The target is the ribosomal silencing factor RsfS from Verrucomicrobiota, possibly a single domain of it. The site spans a strand surface, nearby loops and a helical stretch toward the C-terminus. The binder is a 114-residue nanobody, numbered sequentially rather than by an antibody scheme. All structures and binding effects described here are computed, not measured.

Target sequence: MSTKTKAELKGEELLAICCKTLDDAKAENIVALDVRGVSSITNYLVLASALAEPHLRALRRDLDKALKDHKVKILGVDEGDFSGWAVVDAFDVMIHLFSPETRDTYKLEALWKDGVSVDVEKLLGA

Starting nanobody: QVQLVESGGGLVQVGGSLRLSCVVSGSFNDDDPIGWYRQAPGKRREMVADIISDGSAVYAGSVKGRFTISRDNAKKTSYLQMNNVKPEDTGVYYCRLLVFRFYWGQGTQVTVSS

Folding the sequences together gives this model.
């Protein structure tokens, strides 16, 4: 049961919404990291790949809609026009969307190897 | 919280050199990638250089070979060495965190004069 009026979404619930939205929209290589032990800025990072720039924009649009439908405040959106990198900041969860080339260049998930990997398949199957 | 403060801007002659600094305070992982961006009057902010967790750098084509990004983790500082500057390098230079991309500094002005 989900109720906005009685409690704010917990980090894992928000994380699941974000990952489900990306999976439904066919994002590839979805990685979720629990960074509470290594970051004071956000609780979770989500990284995902788009197939191409139009797909990246569609993923960002789908995330925006899903977050708004669940009444989640979006703190910021960074649209990297033709850069292959977009970011959605949903406070407890920060989502990075990449083209494959940009993801290979920046390798952000290797940065957070001390973070705890979250089992995305379990989030999606629950 | 994290704060970023840029410094080192100023007036520089065409062909000259200038070194910008970005001091990061607050919660900051030594390996967190940092980027430098710039904004010329009437233009959007554009990427200039990023330094990645393994110490390697990514440069915009317009500055490759002329600018060098580096970092000093003991001082929590990123540097942008600007050599052989051109008039098109004029603008406000900003540093930012790449993972937490909504944290920007307030900027430092670089003006290239002929």

Initially, the nanobody's CDR3 lies across the target's strands, while CDR1 and CDR2 meet the helical stretch around target Tyr106 and Leu111. Each trial mutates the parent, the best design so far, and is compared with it.

## Trial 1

D31E and D32H in CDR1, with D50Y in CDR2, come out behind in the prediction. The binder's Asp31 and Asp32 only graze the target, whereas Asp50 packs against and hydrogen-bonds to target Tyr106. A bulky ring may disrupt that pairing, but the variant cannot be docked reliably, so its contacts are unknown.

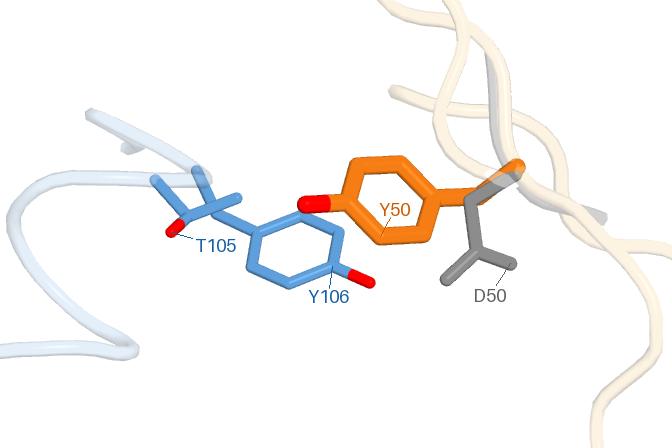
D50Y near target Thr105 and Tyr106, overlaid on the parent's pose, with the old side chain gray, the new one orange and target residues blue. Throughout, dashed lines are the polar contacts of just the one model drawn; some don't hold up in repeat predictions, and the text doesn't count them.

## Trial 2

With P33F in CDR1 and L98F in CDR3, predicted affinity decreases. The parent's Pro33 rests on target Leu111 and its Leu98 on target Tyr106. No trustworthy pose emerges, though two added rings could crowd these contacts.

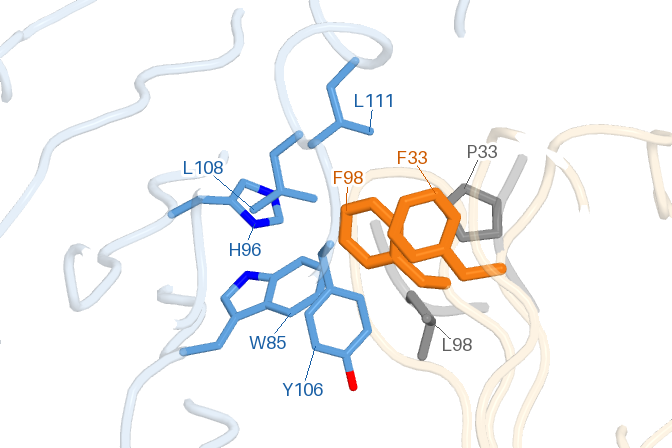
L98F and P33F with target Trp85, His96, Tyr106, Leu108 and Leu111.

## Trial 3

D31E, I52P and L97W give a large predicted loss. Binder positions 31 and 97 are peripheral, but Ile52 in CDR2 packs against target Thr105 and Tyr106. Proline could shrink that contact and distort the backbone, although the binding mode is unresolved.

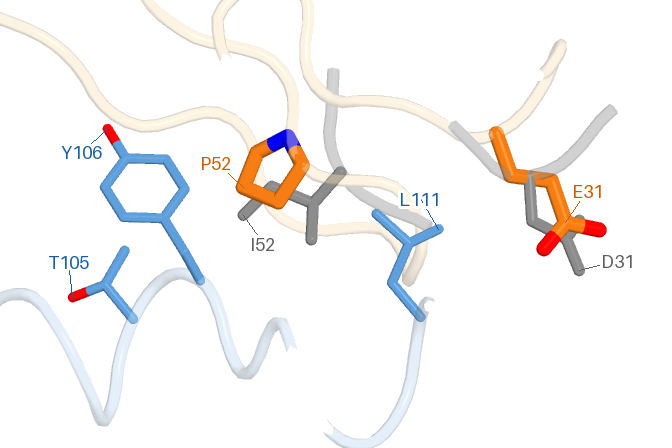
I52P and D31E with target Thr105, Tyr106 and Leu111.

## Trial 4

V99F and R101K, both in CDR3, weaken the modelled interaction. The binder's Val99 sits against target Leu45, Leu108 and Trp112, and its Arg101 forms a salt bridge with target Asp78. Phenylalanine may be too large for this arrangement, or lysine too short, but no dependable pose shows which. The starting design remains the parent.

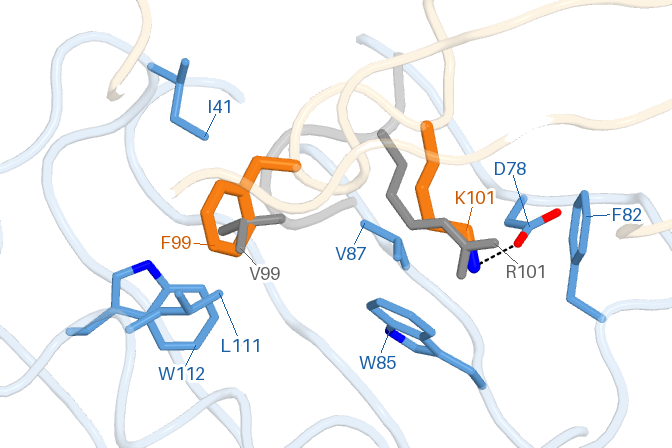
V99F and R101K with target Ile41, Asp78, Trp85, Val87 and Trp112.

## Trial 5

D32S in CDR1 and F100Y in CDR3 produce a large predicted gain. The binder's Phe100 packs on target Ile41, Thr42, Met94 and Trp112. Tyr100 exchanges Met94 for target Ser39 and Leu45, and its backbone hydrogen-bonds to target His96. A hydroxyl-bearing ring plausibly suits this partly polar pocket. Ser32 makes no lasting contact, but its contribution cannot be separated.

The nanobody also shifts. Its framework residues Tyr37 and Arg44 reach target Asp81 and Phe82, and its Asp31 meets target Leu111. The binder's Val2 and Val58 lose their contacts, and its Arg96 loses a salt bridge to target Asp78. This variant becomes the parent.

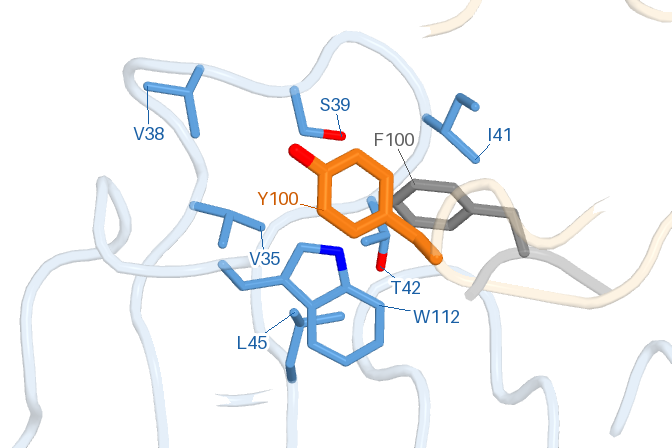
F100Y among target Val35, Val38, Ser39, Ile41, Thr42, Leu45 and Trp112.

## Trial 6

S53T in CDR2, with L98V and V99F in CDR3, is predicted to be beneficial. The binder's Thr53 hydrogen-bonds to the backbone of target Tyr106, where Ser53 packed on target Leu111. Val98 keeps only target Trp85 among the former leucine's partners. Binder position 99 trades packing on target Ile41 for a hydrogen bond from its backbone to target Trp112.

The binder's Asn29 also bonds to the backbone of target Leu111, while its Asp31 loses packing there. V99F was part of a predicted loss in trial 4, so the shifted pose or smaller neighbour may now accommodate it. All three mutations are kept.

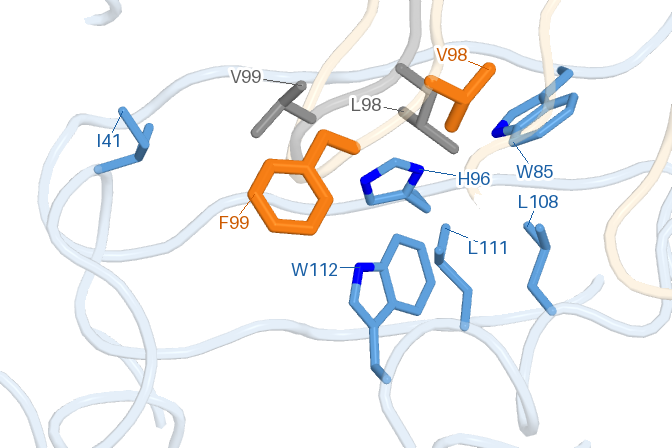
L98V and V99F with target Ile41, Trp85, Leu108, Leu111 and Trp112.

## Trial 7

Predicted affinity falls sharply with P33W and R96Y. The binder's Pro33 now fits against target Tyr106 and Leu108, while its Arg96 in CDR3 only brushes the target. No reliable complex is obtained, but as in trial 2, a large ring at position 33 may lack room.

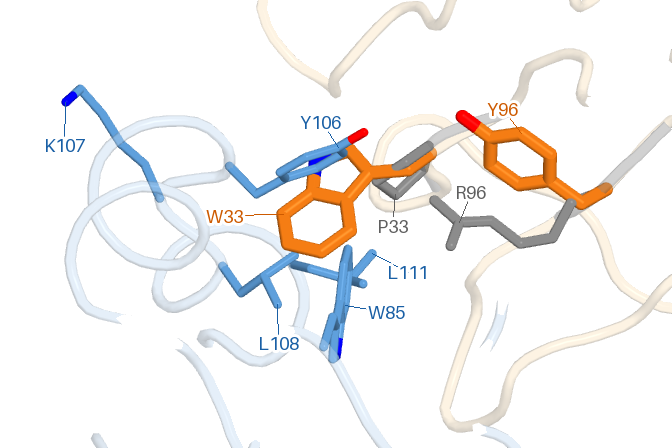
P33W and R96Y overlaid on the parent's pose, near target Trp85, Tyr106 and Leu108.

## Trial 8

The CDR3 mutations R96S, Y100L and R101Y come out far behind in the prediction. They remove both the binder's extensively packed Tyr100 ring and its Arg101 salt bridge, now made with target Asp89. Either loss could matter, and the variant's placement is uncertain.

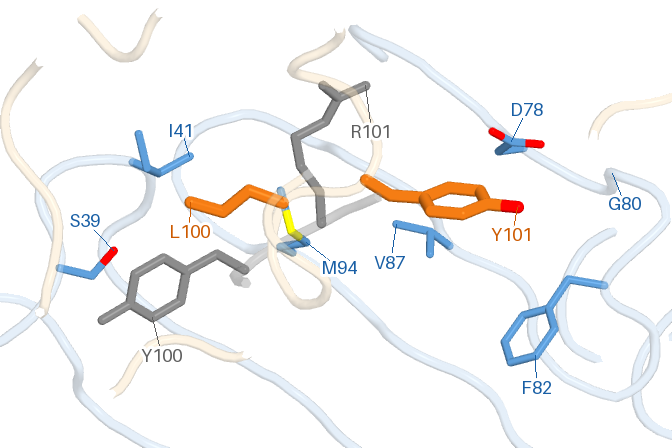
Y100L and R101Y with target Ser39, Ile41, Val87 and Met94.

## Trial 9

F99S and R101K are predicted to be neutral. The binder's Ser99 retains the bond to target Trp112, which uses the binder's backbone and needs no ring. Lys101 preserves arginine's contacts with target Asp89 and Met94 and adds target Ile41, suggesting that either positive side chain fits this pose. The parent is unchanged.

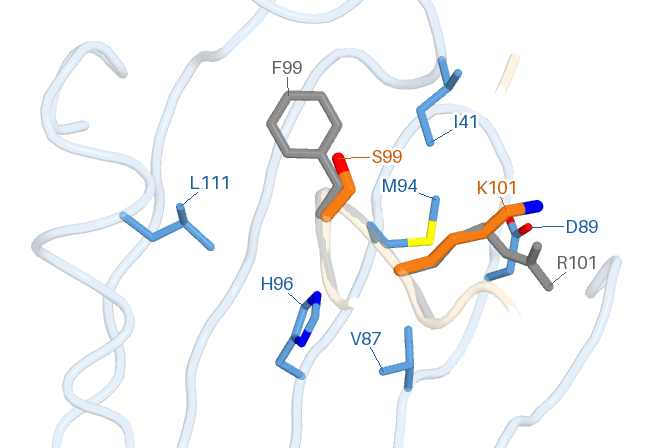
R101K and F99S with target Ile41, Asp89, Met94 and Leu111.

## Trial 10

D50P, V98P and Y103F make the modelled interaction much weaker. The binder's Pro50 still touches target Tyr106, with a backbone hydrogen bond, but lacks aspartate's carboxylate. Pro98 stays on target Trp85, and Phe103 loses tyrosine's marginal contact with target Ile41.

The pose moves, giving binder Arg44 a salt bridge to target Glu79 but separating binder Asn29, Pro33 and Tyr37 from target Leu111, Tyr106 and Asp81, respectively. The new contacts apparently fail to compensate.

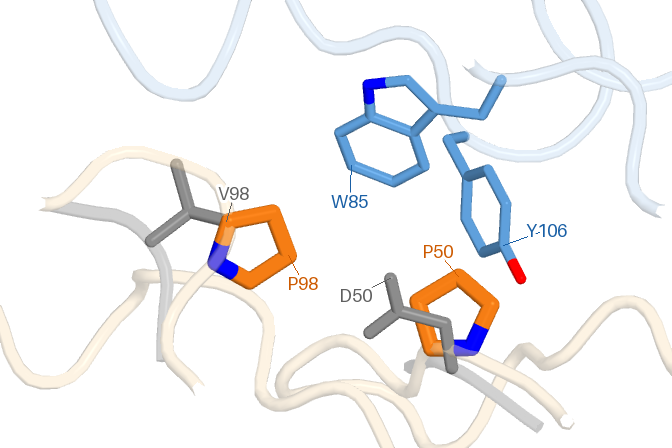
V98P and D50P near target Trp85 and Tyr106, with the parent overlaid on the new pose.

## Trial 11

With D31I and R101K, predicted affinity increases. The binder's Asp31 only skims the helical stretch, whereas Ile31 packs on target Ala110 and Leu111, a natural match for a nonpolar side chain. Lys101 again pairs with target Asp89 and adds packing on target Ile41. Around target Leu111, binder Phe99 gains a contact and binder Asn29 loses its hydrogen bond.

R101K belonged to a neutral pair in trial 9, which hints at a role for Ile31 without isolating it. Both mutations enter the parent.

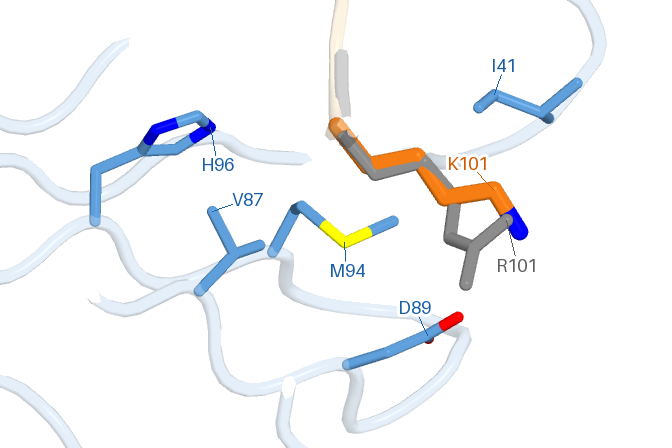
R101K with target Ile41, Val87, Asp89, Met94 and His96.

## Trial 12

S32N and D50T are predicted to be strongly deleterious. The binder's Ser32 scarcely reaches target Leu111, so the change to Asp50, which bonds to target Tyr106, is the likelier cause. No credible pose is available to check this.

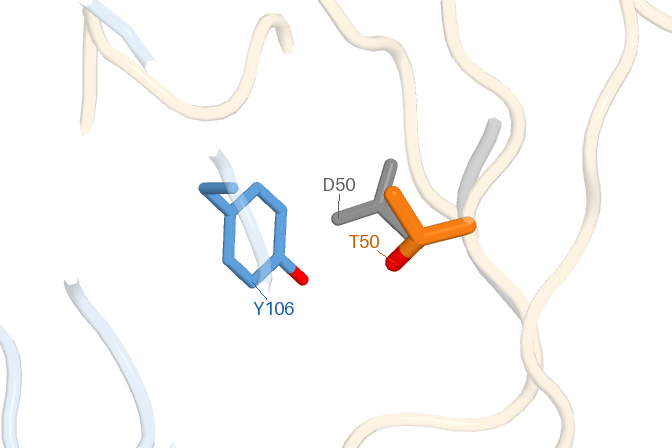
D50T overlaid on the parent's pose beside target Tyr106.

## Trial 13

A large predicted loss follows I31W, D50F and Y100L. Together they alter the binder's contacts with target Leu111, Tyr106 and the pocket by Ile41, where binder Tyr100 also hydrogen-bonds to the backbone of target Val38. Leucine's side chain cannot make that bond, but without a settled pose the effects cannot be separated.

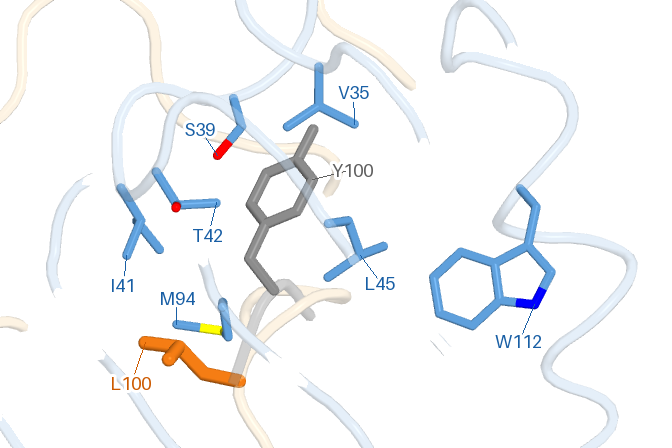
Y100L with target Val35, Ser39, Ile41, Leu45 and Trp112.

## Trial 14

N29S in CDR1 and Y103F in CDR3 greatly reduce predicted affinity and leave the pose undetermined. The binder's Asn29 packs on target Leu111, and its Tyr103 hardly meets target Ile41. These modest contacts do not explain so large an effect.

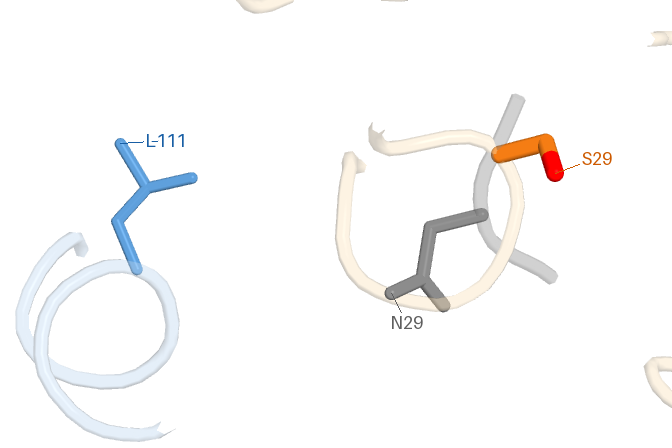
N29S beside target Leu111.

## Trial 15

The modelled interaction gets far weaker with P33I and D50Y. The binder's Pro33 and Asp50 both contact target Tyr106, so enlarging them may leave its ring too little space. The variant has no convincing pose.

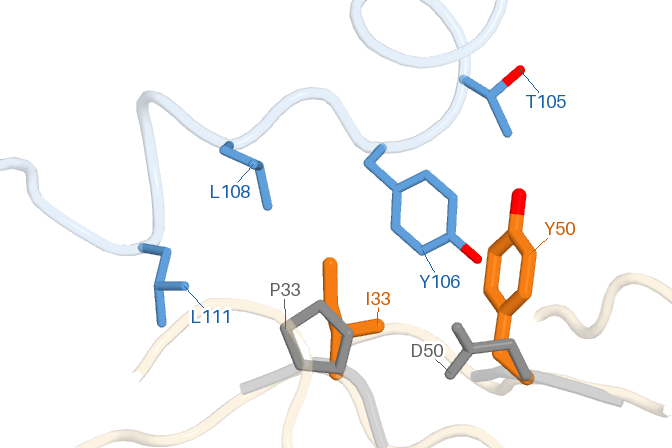
P33I and D50Y overlaid on the parent's pose, near target Thr105, Tyr106, Leu108 and Leu111.

## Trial 16

D50N and K101R fall well behind in the prediction, with no reliable pose. Like binder Lys101, Arg101 paired with target Asp89 in an earlier parent, so suspicion falls on Asn50. Asparagine is close to aspartate in size, suggesting that the carboxylate itself matters beside target Tyr106.

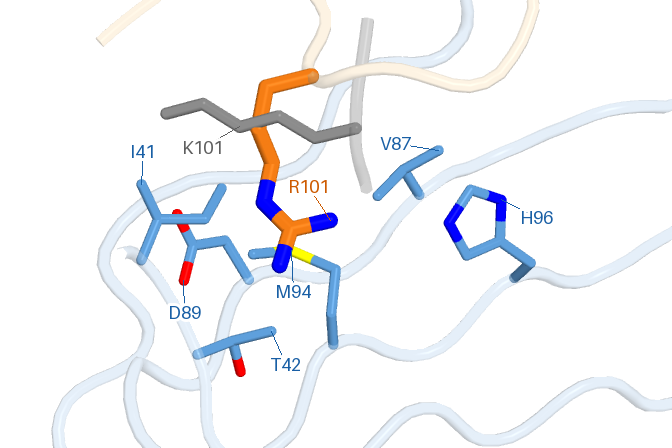
K101R overlaid on the parent's pose, near target Ile41, Asp89 and Met94.

## Resulting design

The best design comes from trial 11 and carries D31I, D32S, S53T, L98V, V99F, F100Y and R101K. It is far ahead of the start in the prediction, and its interface is modelled with confidence.

Final nanobody: QVQLVESGGGLVQVGGSLRLSCVVSGSFNDISPIGWYRQAPGKRREMVADIITDGSAVYAGSVKGRFTISRDNAKKTSYLQMNNVKPEDTGVYYCRLVFYKFYWGQGTQVTVSS

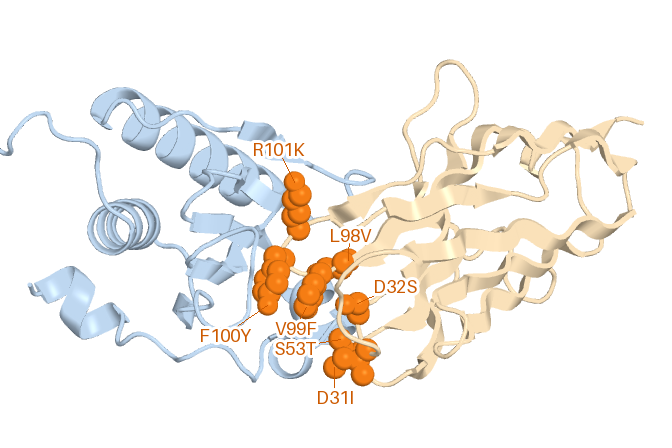
The final complex, with the target pale blue, the binder pale orange and side chains that differ from the start as orange spheres.

The predictions favor a CDR3 anchored by tyrosine at binder position 100, in the pocket around target Ile41, Leu45 and Trp112. Beside it, they favor a positive residue at 101 for target Asp89, with binder Val98 and Phe102 against target Trp85. Binder position 99 appears more tolerant, since its hydrogen bond uses the backbone.

Around target Tyr106, the favored binder residues are Asp50, a compact Pro33, a nonpolar Ile52 and a hydrogen-bonding Thr53. Binder Ile31 covers target Ala110 and Leu111, while the framework meets target Asp81 and Phe82.

The predictions disfavor replacing binder Asp50, enlarging position 33, placing leucine at 100 or phenylalanine at 103, and introducing proline at 52 or 98. Every trial combines mutations, so these preferences for single positions remain inferences.